# Fitting a nanobody to a Panacea domain

The surface this nanobody covers combines hydrophobic helix faces, several charged side chains and a loop with exposed backbone. It belongs to an antitoxin SocA-like Panacea domain-containing protein from Hyphomicrobiales.

Target: MKPEFDREKFKAVVHYLCRHAGDDFGRVKLHKALYFADMLHFIDKNEPLTGVDYVKQQFGPTARHLKWALDELARDGAMRVAQENYFGLPKYVFHSVREPASNRLSDDDRTLLDEVLKFVRNFSATAISELSHNEAWLAFGIGDVIPYETAYWLVPVEITDEDVEWAKAQPIALAS

Starting nanobody: EVQLVESGGGLVQAGGSLRLSCVASGIDFYLLFPAWYRQPPGNERDWVATIIYRREIYADSVKGRFTVSRDNAKNTLYLQMNSLEPEDTATYYCWDKANKIWGQGTLVTVSS

Computed backbone of the complex, before any changes:
């Protein structure tokens, strides 16, 4: 059964990640941090942290509602989105203005998010993409929702042909 | 450069115990996706155990006999092997999925 999406918790998680991420944290790393937080939570507790859908896109699994959460936080004055020039190319950075809503995040949630941030901060975007682009990833097409059960493919075991066939048999969420 | 070095292998009688260590260098160990594998003589490598975040996961053949753990302060992954059987004879490897590297292996021989 598909996990419930908690919009307000998702927004609080996004805010927390942006608050604690540091200056080199861009949109790609934010998607990766969200992905790992939800998937590691799923491995640990058999339920996701936020329940957001992760959709296969060109640069990896992307959280379906991330733009909405960032826009809401900016509209509420909790966060500022800035565009910086990086060697002639635009780079978007996210600056938290206020503390995230503390009543939405448990101590366990914060511990998990802190560990995910350390992980994502210490690897290049390329290395993080390679972790998320496993054989399960290859079984899905662009625009497919990636089932939370594929979180177990982060477990350091070799992926089998049976695992790939299982992934292809999973229900695909309807687009748009 | 990330490196993994296993130690603690040796010869032990059936029913005995050994503790293997895998020391990581070049990166903090908690940032790794580590696993223990083993390769019995003349066979393919088989997954044994892993720890990811806070969860320990075991192959069915070792459940209740082996325990995986880590010590982040020592940058070390451990495999405690109890109630060893001759079928546990293998070279044991530490693997890190994040960097796709293997250690050199440590040989465990269980005599009957």
């Amino acid at each position: 059964m598909k996990p419930e999406f908690d919009r307000e918790k998702f927004k609080a998680v996004v805010h927390y990640l942006c608050r604690h991420a540091g200056d080199d944290f861009g949109r790609v790393k934010l998607h990766k941090a969200l992905y790992f937080a939800d998937m590691l939570h799923f491995i640990d507790k058999n339920e996701p942290l936020t329940g957001v859908d992760y959709v296969k896109q060109q640069f990896g699994p992307t959280a379906r509602h991330l733009k909405w959460a960032l826009d809401e936080l900016a509209r509420d004055g909790a966060m500022r989105v800035a565009q910086e020039n990086y060697f002639g190319l635009p780079k978007y950075v996210f600056h938290s203005v206020r503390e995230p809503a503390s009543n939405r995040l448990s101590d366990d949630d914060r511990t998990l998010l802190d560990e995910v941030l350390k992980f994502v901060r210490n690897f290049s975007a390329t290395a993080i993409s390679e972790l998320s682009h496993n054989e399960a990833w290859l079984a899905f097409g662009i625009g497919d929702v990636i089932p939370y059960e594929t979180a177990y493919w982060l477990v350091p075991v070799e992926i089998t042909d049976e695992d790939v066939e299982w992934a292809k048999a999973q229900p695909i969420a309807l687009a748009s | 450069e990330v490196q993994l070095v296993e130690s603690g292998g040796g010869l032990v009688q059936a029913g005995g115990s050994l503790r293997l260590s895998c020391v990581a260098s070049g990166i903090d160990f908690y940032l790794l996706f580590p696993a223990w594998y083993r390769q019995p003589p003349g066979n393919e490598r088989d997954w044994v155990a892993t720890i990811i975040y806070r969860r320990e996961i075991y192959a069915d053949s070792v459940k209740g006999r082996f325990t995986v753990s880590r010590d982040n302060a020592k940058n070390t992954l451990y495999l405690q092997m109890n109630s060893l059987e001759p079928e546990d004879t293998a070279t044991y490897y530490c693997w890190d999925k994040a960097n796709k590297i293997w250690g050199q292996g440590t040989l465990v021989t269980v005599s009957s």

All structures and binding changes here are computed, not measured. Each mutant is built on and compared with the incumbent, the best design so far. Numbering is sequential along each chain, and residues are the binder's unless assigned to the target.

## 1. T50M + I52R

In CDR2, T50 touches target P156, and I52 sits among target L40, I43, L154 and V155. Is this mutant expected to keep, gain or lose binding?

Result: Likely to lose binding. No reliable pose emerges. Both replacements are longer, and arginine may bring an unwelcome charge to a hydrophobic patch.

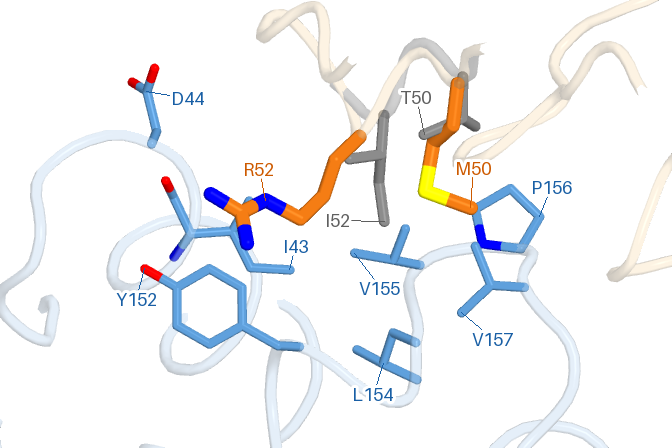
T50M + I52R on the earlier pose near target I43 and P156, with old side chains gray, new ones orange and target residues blue. Dashes in these pictures mark polar contacts in a single prediction; some don't hold up in repeat predictions, and the text doesn't count them.

## 2. R54P + R55Q

In CDR2, R54 forms salt bridges with target D44 and D108, while R55 hydrogen-bonds to the backbone of target I43. Do these replacements reduce predicted binding?

Result: Yes, they reduce it. The pose is uncertain, but proline cannot form salt bridges and may distort the loop.

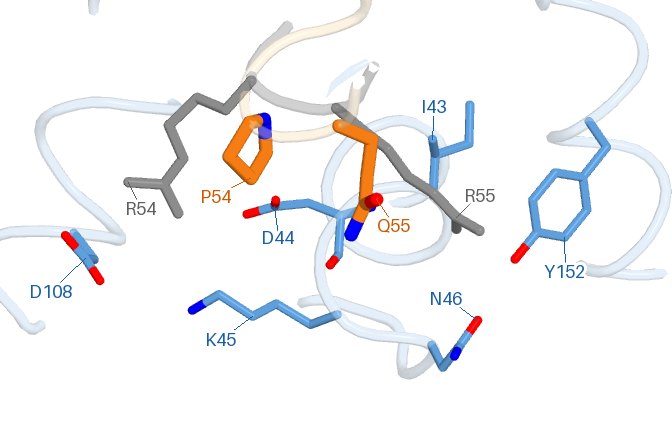
R54P + R55Q on the earlier pose, near target I43, D44 and D108.

## 3. I27L + Y53K

I27 in CDR1 touches target F123, and Y53 in CDR2 meets target D44 and L112. Is predicted binding worse or better with this pair?

Result: Worse. The binder cannot be placed reliably. Losing the aromatic ring may cost packing, though either replacement could be responsible.

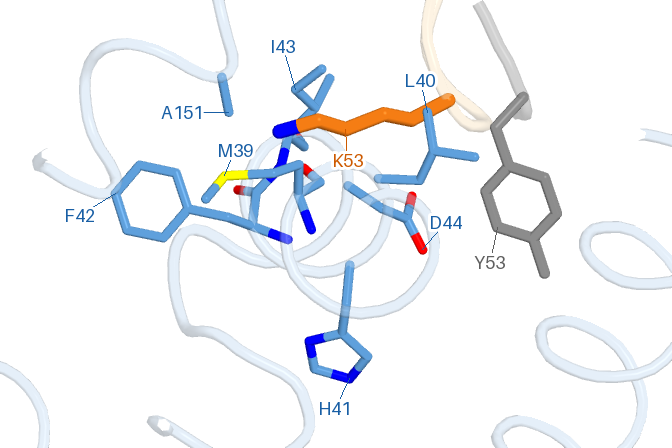
Y53K on the earlier pose, near target L40 and D44.

## 4. R54E + R55K

R54 pairs with target D44 and D108 but also lies near target K45, a like charge. R55 rests on target I43. Should this mutant keep, gain or lose binding?

Result: Likely to lose binding. There is no dependable pose, but repulsion from the aspartates plausibly outweighs any attraction between glutamate and the target's lysine.

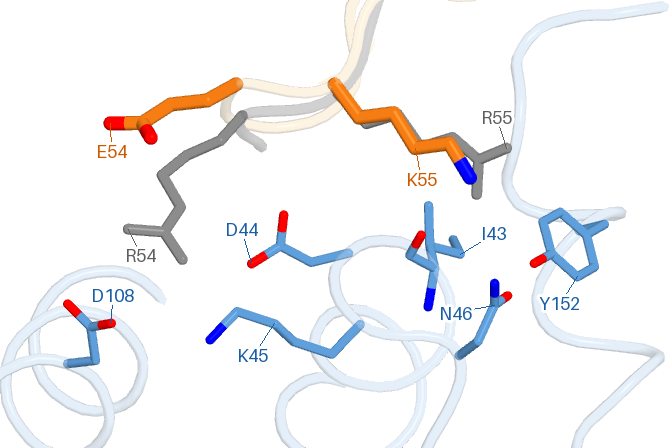
R54E + R55K on the earlier pose, near target D44, K45 and D108.

## 5. T50K + R55G

T50 lies against target P156, and R55 against target I43. Does this pair reduce predicted binding?

Result: Yes, it reduces it. The new contacts are uncertain. Lysine may fit poorly beside the proline, and glycine leaves no side chain to pack.

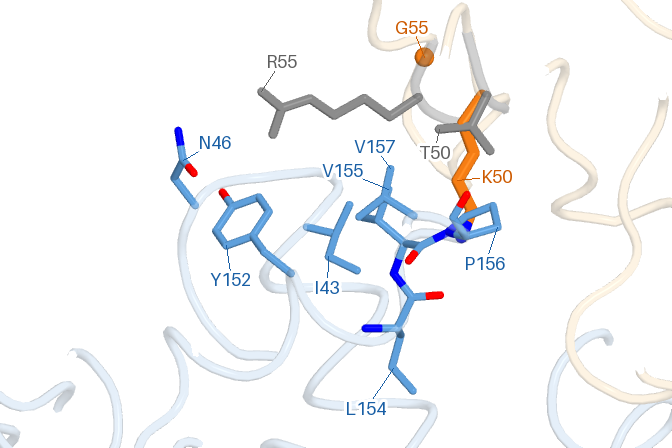
T50K + R55G on the earlier pose, near target I43 and P156.

## 6. F29Y + T50A

F29 in CDR1 has no consistent target partner, and T50 touches target P156. Is modelled binding worse or better?

Result: Better, making this the incumbent. A50 still touches target P156, and Y29 remains unengaged. L32 takes over from L31 on target F119, and K97 reaches target L131. These indirect changes do not show which replacement helps.

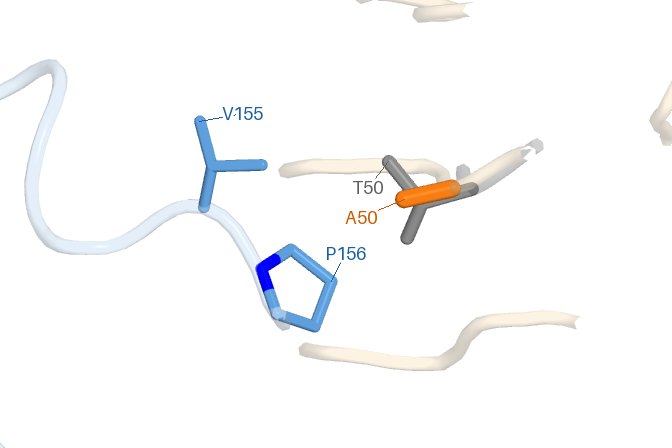
T50A beside target V155 and P156.

## 7. A35W + Y53V

A35 in CDR1 touches target P156, while Y53 spans target L40, D44, L112 and E115. Is the mutant expected to keep, gain or lose binding?

Result: Likely to lose binding, by a large margin. No trustworthy pose is found. Tryptophan may crowd the target loop, and valine is probably too short to cover the tyrosine's footprint.

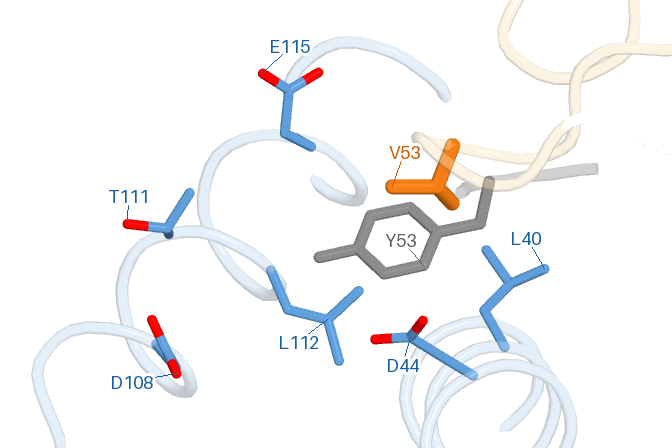
Y53V near target L40, D44, L112 and E115.

## 8. A50T + I52V

A50 touches target P156, and I52 contacts target L40, I43, L154 and V155. Do these replacements reduce predicted binding?

Result: No, they increase it, and both carry forward. The restored T50 meets target V155 and P156, while V52 keeps only target V155. Y29 now engages target F119 and N122. The smaller valine may let the binder settle differently.

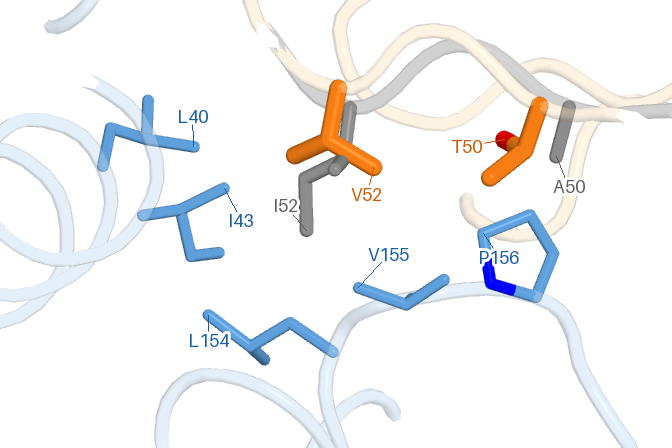
A50T + I52V near target I43, V155 and P156.

## 9. K97R + N99Q

In CDR3, K97 touches target L131 and P156 and hydrogen-bonds to the backbone of target W153 and L154. N99 meets target F123. Is predicted binding worse or better?

Result: Worse. The binder shifts, with R97 forming a salt bridge to target D163 and touching target W166. Q99 keeps target F123, but Y29 loses it, and F33 leaves target L131 and L154. The new contacts apparently fail to repay the lost packing.

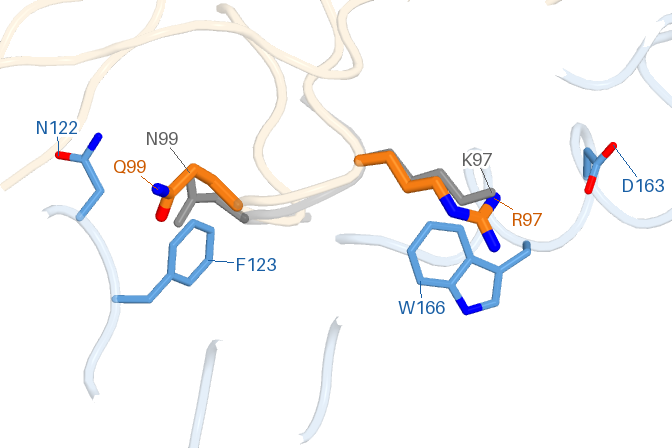
K97R + N99Q near target F123, D163 and W166, with the old binder overlaid on the new pose.

## 10. Y29F + I57K

Y29 lies against target K118, F119, N122 and F123, and I57 in CDR2 touches target V155. Should this mutant keep, gain or lose binding?

Result: Likely to lose binding. F29 makes no lasting contact, and K57 only grazes target V155. The hydroxyl may help seat the ring, though lysine could also explain the loss.

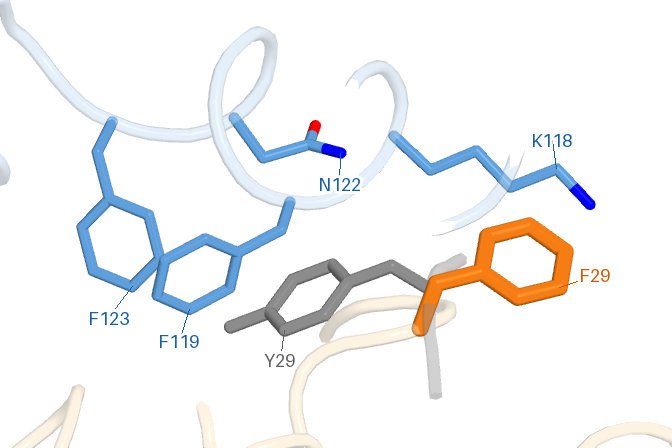
Y29F near target K118, F119, N122 and F123.

## 11. A98Y

A98 in CDR3 nestles against target F119 and F123. Does tyrosine here reduce predicted binding?

Result: Yes, it reduces it greatly. Y98 touches target F119 and L131, while neighbouring N99 loses target F123. The ring probably needs more room than this site offers.

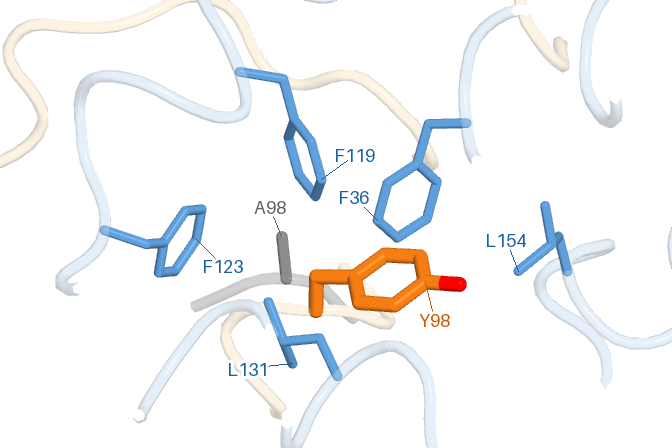
A98Y among target F119, F123 and L131.

## 12. N99L

The polar N99 rests on target F123. Is modelled binding worse or better with leucine?

Result: Better, and L99 joins the incumbent. It keeps the same partner, and a hydrophobic side chain probably suits that ring better. Elsewhere, T50 gains a hydrogen bond to the backbone of target P156 and K97 a salt bridge to target E135, although Y29 and F33 lose some packing.

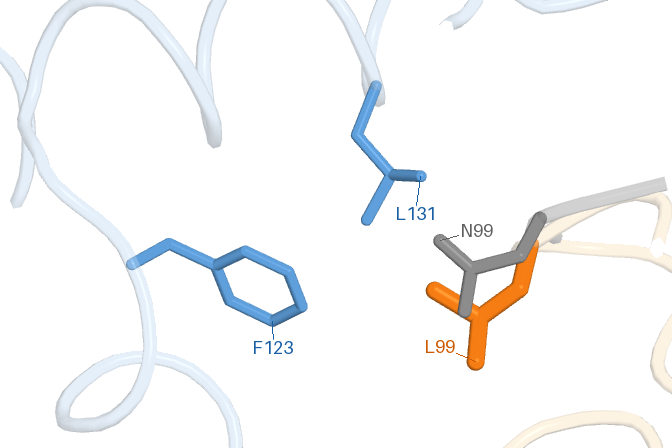
N99L near target F123 and L131, with the old binder overlaid on the new pose.

## 13. I27N + V52Y

I27 now touches target N122, and V52 meets target I43 and V155. Is the mutant expected to keep, gain or lose binding?

Result: Likely to lose binding heavily. N27 disengages, and Y52 lies along target V155, P156 and I159 in a shifted pose. Y29 loses target F119, and F33 loses target F36 and L40. The added bulk may push the binder off these helices.

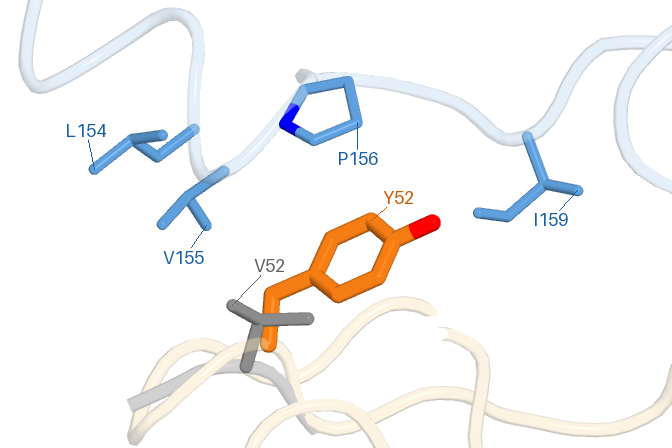
V52Y near target V155, P156 and I159, with the old binder overlaid on the new pose.

## 14. V52Y + I57V

V52 contacts target I43 and V155, and I57 only brushes the latter. Does this pair reduce predicted binding?

Result: Yes, sharply. Y52 keeps both partners, but V57 has no stable contact and F33 loses target F36. Tyrosine at 52, shared by two large losses, is the likely cause, though it is not tested alone.

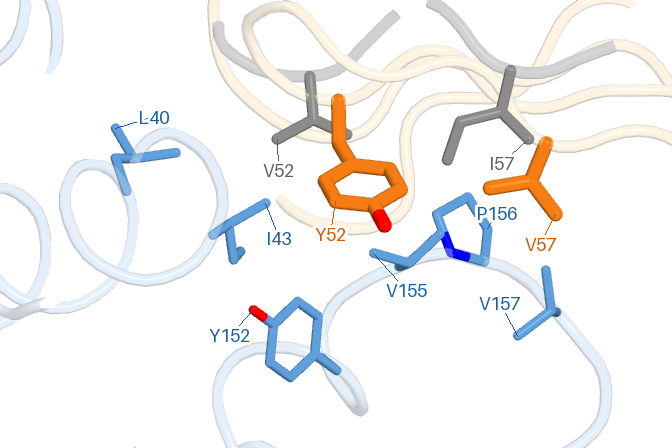
V52Y + I57V near target I43 and V155.

## 15. Y30A + P34M

In CDR1, Y30 touches and hydrogen-bonds to target E115, while P34 skims target P156. Is predicted binding worse or better?

Result: Better, and both replacements are kept. A30 meets target E115 and F119, while M34 has no regular target partner. D28 gains a salt bridge to target K118, Y29 reaches target F123, and L32 meets target L40. Less bulk at 30 or a freer backbone at 34 may help CDR1 settle.

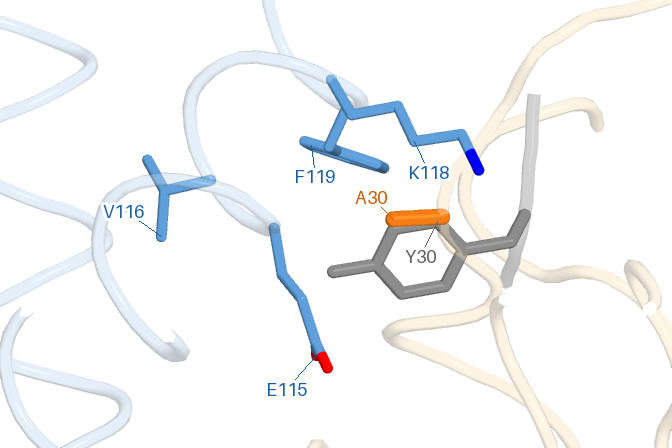
Y30A near target E115, K118 and F119.

## 16. K97R

K97 now rests on target P156. Should arginine here keep, gain or lose binding?

Result: Likely to keep it, so the incumbent stays. R97 touches target L131 and hydrogen-bonds to the backbone of target L154, perhaps offsetting T50's lost packing on target P156. This suggests that mutant 9's loss involves N99Q, although the backgrounds differ.

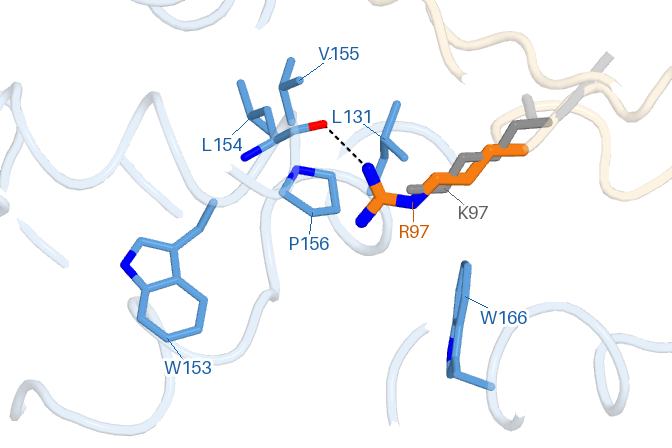
K97R near target L131, L154 and P156.

## What this target wants

The best design is mutant 15, predicted to bind far better than the start. It carries F29Y + Y30A + P34M + I52V + N99L.

Final nanobody: EVQLVESGGGLVQAGGSLRLSCVASGIDYALLFMAWYRQPPGNERDWVATIVYRREIYADSVKGRFTVSRDNAKNTLYLQMNSLEPEDTATYYCWDKALKIWGQGTLVTVSS

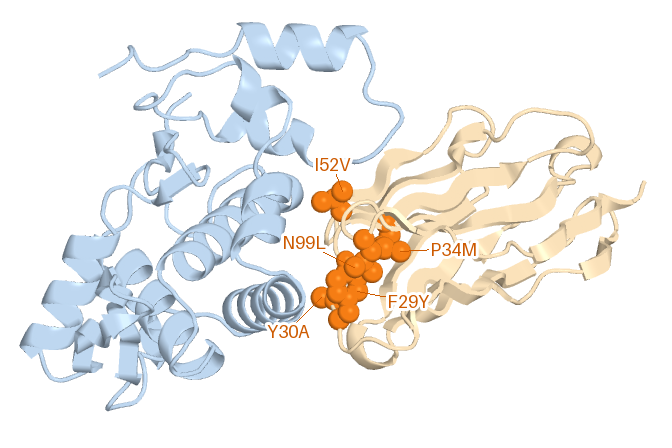
The final complex, with the target pale blue, the binder pale orange and side chains that differ from the start as orange spheres.

The predictions favor close packing over target F119 and F123, with tyrosine at 29, alanine at 30 and 98, and leucine at 99. Hydrophobic L32 and F33 extend this cover to target L40. Along target V155 to V157, they favor the compact, uncharged T50, V52 and I57, supported by framework aromatics Y37 and W47. Lysine and arginine serve about equally at 97.

Near target D44, they favor an aromatic ring at 53 and arginines at 54 and 55, with R54 bridging to target D44 and D108. In the final model, D28 also pairs with target K118 and R121, and R70 with target E115.

The clearest thing to avoid is bulk at 98. On the evidence of paired replacements, the predictions also disfavor large or charged residues at 50 and 52, tryptophan at 35, and loss of the positive charge at 54.